# Designing a minibinder against a LAGLIDADG homing endonuclease

The target is a Priestia protein annotated as a LAGLIDADG homing endonuclease, and the sequence used here may be just one domain of it.

Target sequence: MELLNGVTGFYIDLKDKPPATSLKQFKIHSYEAARTYNGELLECNDTDVHSNFLFSVLRISNKEVYVLLNKHYPFVAFASSVHEERITFVNDKELSFFFSAFYTILGAESLNEKLMYTRKKGSVLINNDNQLNSAELAQIAYWKPITLGEVLYNYWD

The site combines aromatic residues (Tyr142, Trp143, Tyr155, Trp156) with acidic ones (Glu84, Glu85, Glu150, Asp157). It also includes Gln139, Lys144, Ile146 and a loop running from Thr47 to His50. The binder has 63 residues and meets this surface with its second and third helices.

Starting binder: LEALIRRELGGQRYDAEFLERLRAALERVAEKRGIDPDDPDNPQLVKTAQRYKRRYRRRERRQ

Each candidate adds mutations to the best design so far and is compared with it. All structures and binding effects described here are computed, not measured in a laboratory.

## The middle of helix 3 and its neighbors

The first candidate changes Lys32 to Leu, Tyr52 to Glu and Arg55 to Ala. Its modelled interface is plausibly far less stable, and the starting design stays. Originally, Lys32 rests on target Val49, while Tyr52 and Arg55 lie against target Trp143 and hydrogen-bond to the backbone of Asp157 and Tyr155, respectively. The mutant cannot be placed reliably, so its contacts are unknown. Removing large side chains and adding negative charge near target Asp157 are both likely costs.

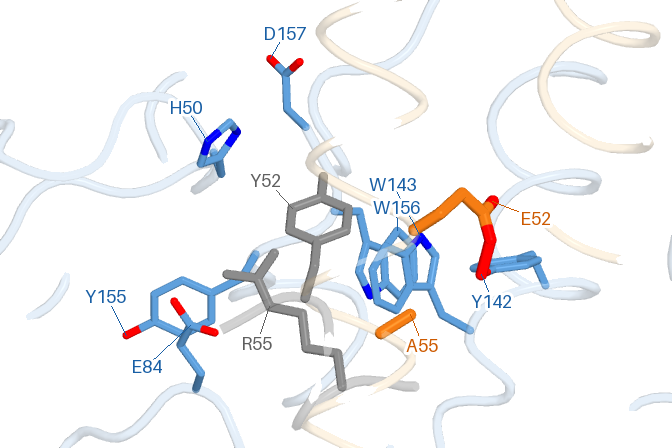
Arg55 to Ala and Tyr52 to Glu near Trp143, Tyr155 and Asp157, with old side chains gray, new ones orange and target residues blue. Dashes in these pictures mark polar contacts in a single prediction; the discussion ignores those that don't recur across predictions.

Next come Leu1 to Met, Thr48 to Val and Tyr52 to Lys. The predicted call is worse, and none is kept. Leu1 has no steady contact, but Thr48 touches and hydrogen-bonds to target His50. Valine has a similar shape without the hydroxyl, so it cannot make that side-chain bond. With no dependable model of the complex, the mutations cannot be told apart.

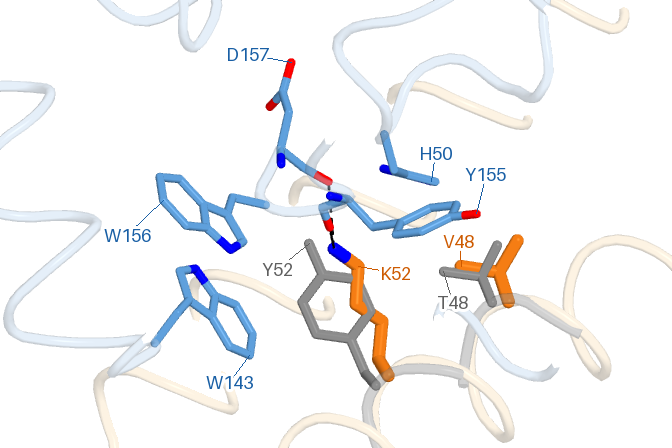
Tyr52 to Lys and Thr48 to Val, with target His50, Trp143 and Asp157.

Changing Glu20 to Arg and Lys32 to Glu is predicted to be unfavorable, and both are dropped. Glu20 has no lasting contact, whereas Lys32 leans on target Val49. The new binding position is uncertain, but a glutamate may be unwelcome on a loop that also carries target Asp46 and Asp48.

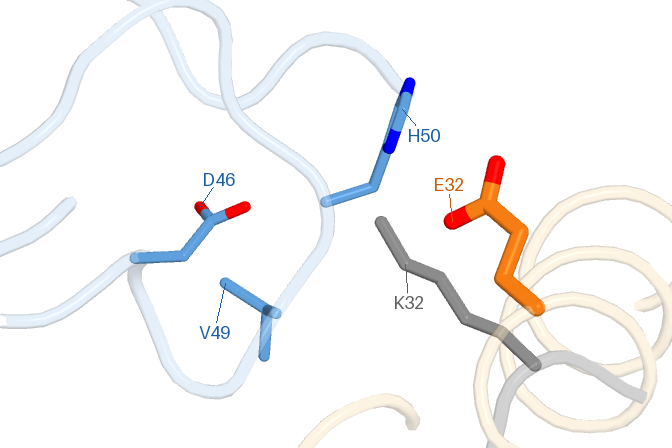
Lys32 to Glu beside target Asp46, Val49 and His50.

Within the binder, changing Val29 to Ser and Arg55 to Met greatly increases predicted affinity, giving a new best design so far. Position 29 only grazes target Val49 and His50 either way. Met55 gives up arginine's backbone hydrogen bond but keeps target Trp143 and Tyr155 and also reaches Glu84 and Trp156. Nearby, binder Arg51 gains contact with target Tyr155, Tyr52 bonds to the Trp156 backbone, and Arg59 meets Trp143. A flexible, nonpolar side chain probably suits this aromatic patch, although Met55 is not tested alone.

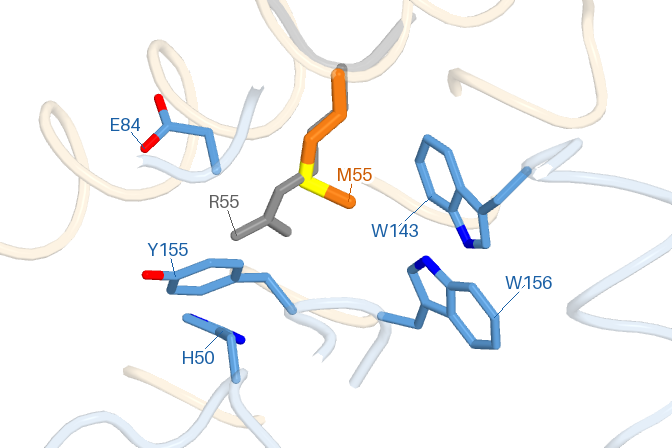
Arg55 to Met among target Glu84, Trp143, Tyr155 and Trp156.

With Tyr52 to Phe and Arg62 to Ala, predicted affinity worsens, and neither is kept. Phe52 still lies against target Trp143 but, lacking a hydroxyl, loses the bonds to the Trp156 and Asp157 backbone. Ala62 loses arginine's hydrogen bond to the target Lys144 backbone and its salt bridge with Glu150, and only brushes Ile146. Binder Arg58 also loses a bond to the target Glu84 backbone. Either mutation could explain the decline.

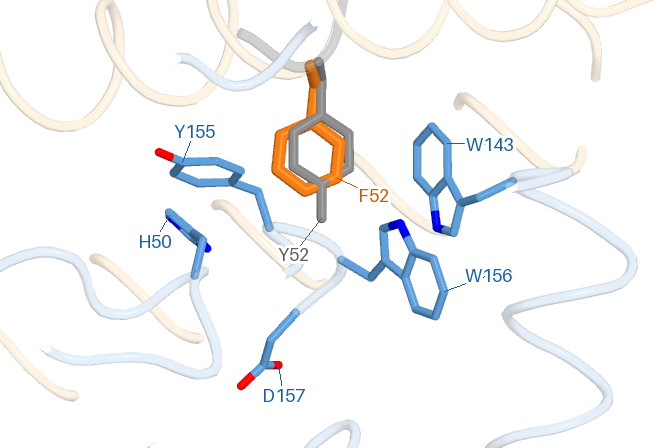
Tyr52 to Phe near target Trp143, Trp156 and Asp157.

## The surface around target Tyr142 and Trp143

After Tyr56 to Lys, Arg59 to His and Gln63 to Glu, the modelled interface is plausibly much less stable, so the candidate is set aside. Tyr56 and Gln63 touch the target only lightly. Arg59, however, lies along target Tyr142, Trp143 and Lys144 and bonds to the Tyr142 backbone, despite Lys144's nearby positive charge. No trustworthy placement emerges, but the shorter histidine may be unable to span that surface.

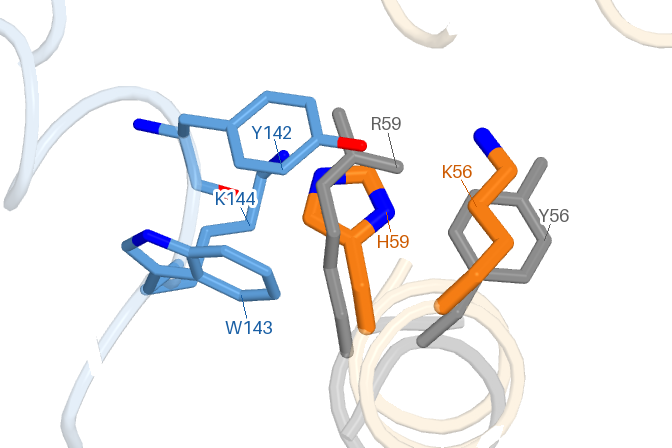
Arg59 to His and Tyr56 to Lys, with target Tyr142, Trp143 and Lys144.

For Arg21 to Asn with Met55 to Gln, the predicted call is far worse, and both are discarded. Asn21 still touches target Tyr142 but loses the hydrogen bond to Gln139. Gln55 keeps only target Trp143 of methionine's four partners, which suggests that a polar amide fits here poorly despite its similar length. Other contacts shift too: binder Arg51 trades its salt bridge with target Asp48 for a bond to His50, and binder Phe18 and Lys32 lose contacts.

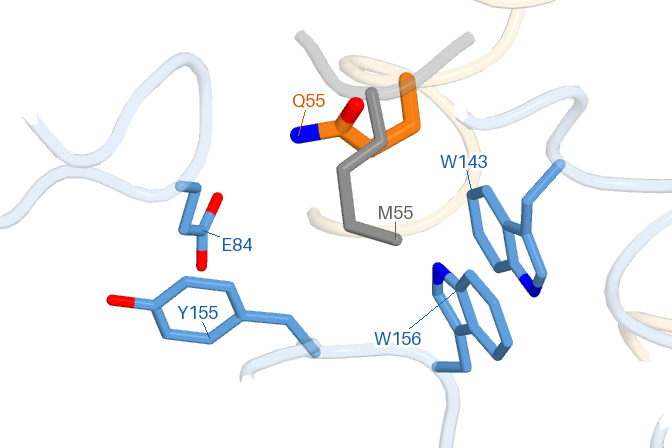
Met55 to Gln among target Glu84, Trp143, Tyr155 and Trp156.

The combination of Leu1 to Met, Ser29 to Val and Tyr52 to Lys is predicted to be favorable and becomes the best design so far, with Met55 retained. Met1 makes no steady contact, while the restored Val29 now rests on target Val49. Lys52 gives up the ring contact with target Trp143 and bonds to the backbone of Tyr155 and Asp157, plausibly a good setting for a positive amine. Binder Arg28 gains contact with Asp157, though Arg58 loses its Glu84 backbone bond.

Met1 and Lys52 also appeared in an earlier, poorer candidate that had Val48 and Arg55. Their effect may depend on those neighbors, or Val48 may have masked it.

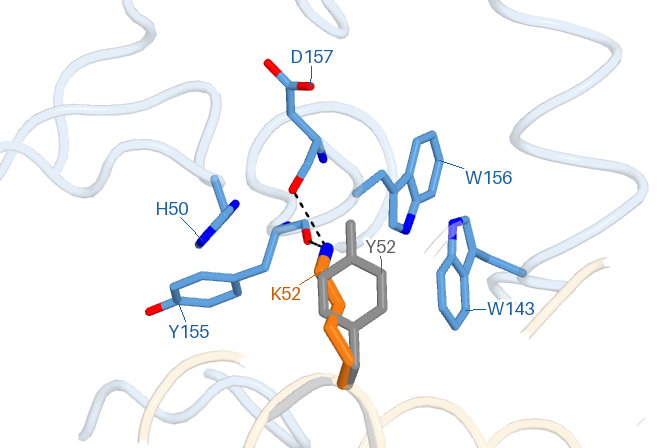
Tyr52 to Lys beside target Tyr155, Trp156 and Asp157.

## The binder's C-terminal end and the target's Val49 loop

Changing Lys32 to His and Arg62 to Asn sharply decreases predicted affinity, and neither is carried forward. His32 keeps the contact with target Val49. Asn62 still touches target Ile146 but loses the Lys144 backbone bond and Glu150 salt bridge, probably because it is short and neutral. Binder Thr48 also loses its bond to target His50, and Gln63 its contact with Lys144.

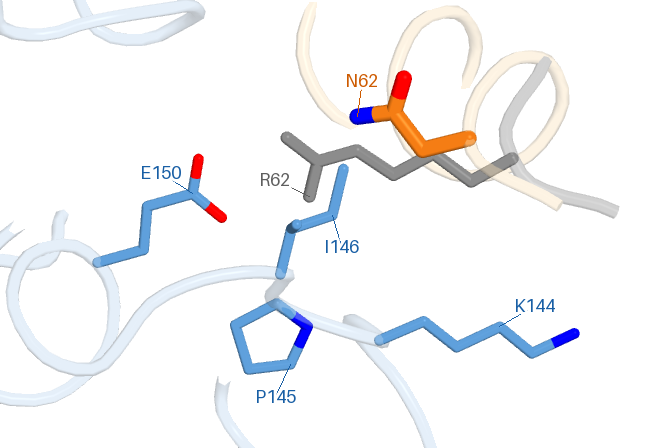
Arg62 to Asn near target Lys144, Ile146 and Glu150.

With Glu17 to Ile and Lys52 to Ser, predicted affinity worsens greatly, and both are dropped. Glu17 had rested on target Tyr142. The new complex is too uncertain to read, but serine is probably too short to reach the target backbone groups that Lys52 engages.

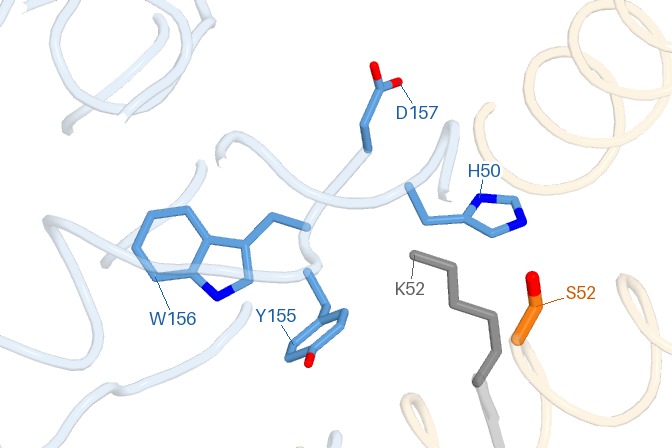
Lys52 to Ser, with target Tyr155, Trp156 and Asp157.

The modelled interface after Val29 to Ser, Arg58 to Lys and Arg62 to Asn is plausibly less stable, so the best design so far stands. Lys58 reproduces arginine's contacts, lying against target Glu85, bonding to its backbone and pairing with Glu150. The losses lie elsewhere: Ser29 only skims target Val49, and Asn62 again keeps just Ile146. These two are the likelier causes.

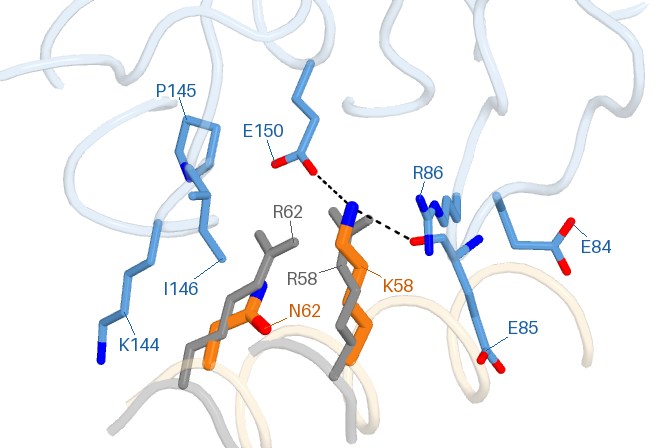
Arg58 to Lys and Arg62 to Asn near target Glu85, Lys144, Ile146 and Glu150.

For Lys32 to Thr with Tyr56 to Asn, the predicted call is far worse, and neither is kept. Lys32 had touched target Val49, and Tyr56 had brushed Tyr142 and Trp143. These modest contacts do not explain so large a drop, and the mutant has no reliable placement. Both new residues tend to disfavor helices, so the binder's own structure may suffer.

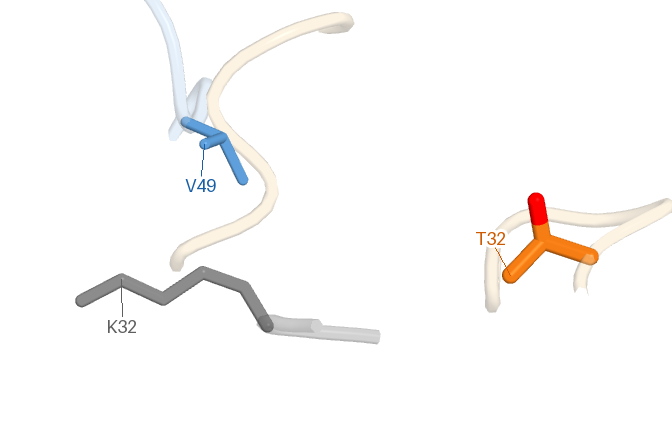
Lys32 to Thr beside target Val49, with the variant laid onto the earlier design's pose.

## Target Asp157, Glu85 and their surroundings

Phe18 to Ala, Lys52 to Arg and Arg61 to Glu are together predicted to be unfavorable, and all are discarded. Ala18 loses phenylalanine's contact with target Trp143 and the backbone bond to Tyr142. Glu61 loses the salt bridge with target Glu85. Arg52 keeps the target Tyr155 backbone bond and forms a salt bridge with Asp157, as does binder Arg21, but binder Arg28 loses its own. Thr48 also loses its bond to target His50. New salt bridges may thus only replace existing ones.

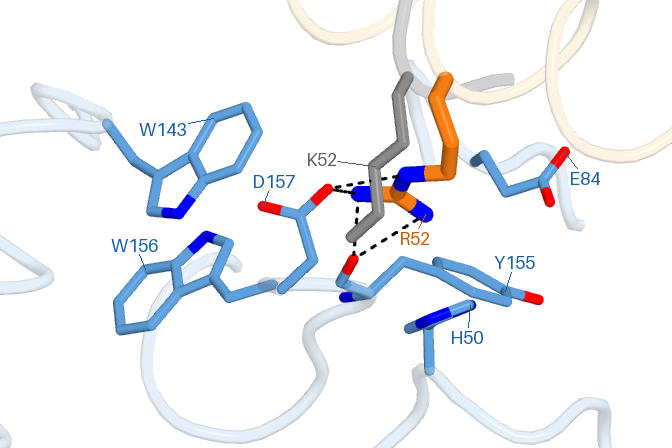
Lys52 to Arg near target Trp143, Tyr155 and Asp157.

Changing Arg28 to Met, Lys52 to Glu and Arg61 to Tyr greatly decreases predicted affinity, and none is kept. Arg28 and Lys52 had engaged target Asp157, and Arg61 had paired with Glu85. The new contacts cannot be determined, but removing positive charges and adding a negative one probably suits this acidic surface badly.

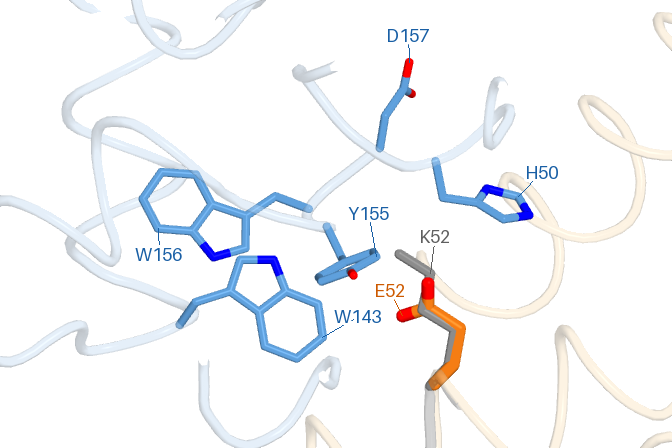
Lys52 to Glu near target Tyr155 and Asp157, with the variant laid onto the earlier design's pose.

With Glu17 to Gln, Arg61 to Val and Gln63 to Ala, predicted affinity worsens, and the candidate is set aside. Gln17 preserves the contact with target Tyr142. Val61 cannot pair with target Glu85, and Ala63 hardly reaches Lys144, so these two are the more probable costs.

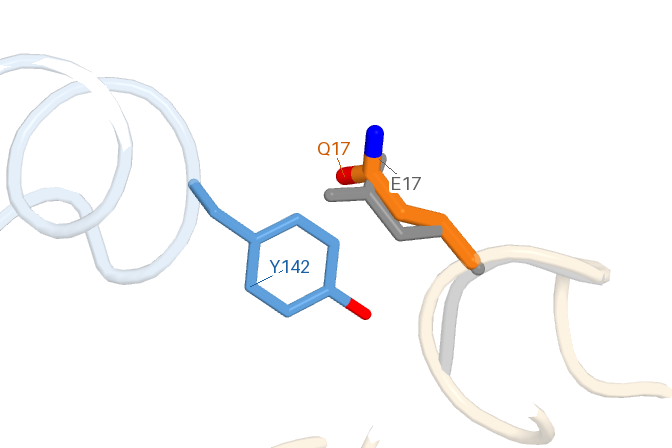
Glu17 to Gln beside target Tyr142.

After Asp15 to Arg, Arg28 to Val and Arg62 to His, the modelled interface is plausibly far less stable, and all are dropped. Asp15 had hydrogen-bonded to target Tyr142, while the arginines had paired with Asp157 and Glu150. The complex cannot be modelled with confidence, but neither valine nor a mostly neutral histidine is likely to replace those salt bridges.

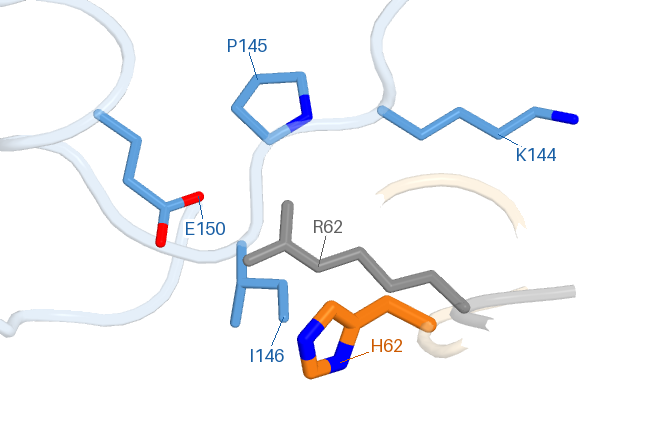
Arg62 to His near target Lys144, Ile146 and Glu150.

## What this target wants from a binder

The best design overall differs from the start by Leu1 to Met, Tyr52 to Lys and Arg55 to Met. It is predicted to bind far better, with a confidently modelled interface.

Final binder: MEALIRRELGGQRYDAEFLERLRAALERVAEKRGIDPDDPDNPQLVKTAQRKKRMYRRRERRQ

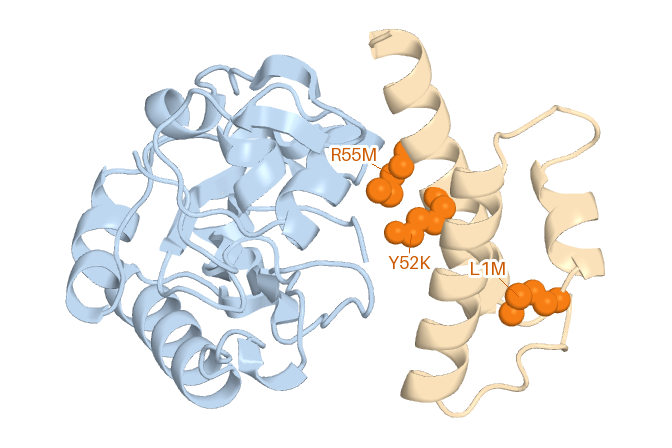
The whole final complex, with the target pale blue, the binder pale orange and side chains that differ from the start as orange spheres.

Because mutations always came in groups, preferences at single positions are inferences. At the center, the predictions favor a flexible, nonpolar methionine at binder position 55, against target Trp143, Tyr155 and Trp156. Beside it, position 52 needs reach and a hydrogen-bond donor for the target's terminal backbone. Lysine serves in the best design, and tyrosine makes similar bonds.

Around this center, the predictions favor long, positive side chains on the binder: Arg28 for target Asp157, Arg51 and Arg54 for Glu84, Arg61 for Glu85, and Arg58 and Arg62 for Glu150. Lysine keeps the same contacts at position 58, whereas every candidate replacing Arg62 fares worse. Binder Phe18, Arg21 and Arg59 cover the surface around target Tyr142, while Val29, Lys32 and Thr48 meet target Val49 and His50.

The predictions argue against acidic residues at binder positions 32, 52 and 61, against glutamine or alanine at 55, and against shortening the side chains that reach the target's backbone and carboxylates.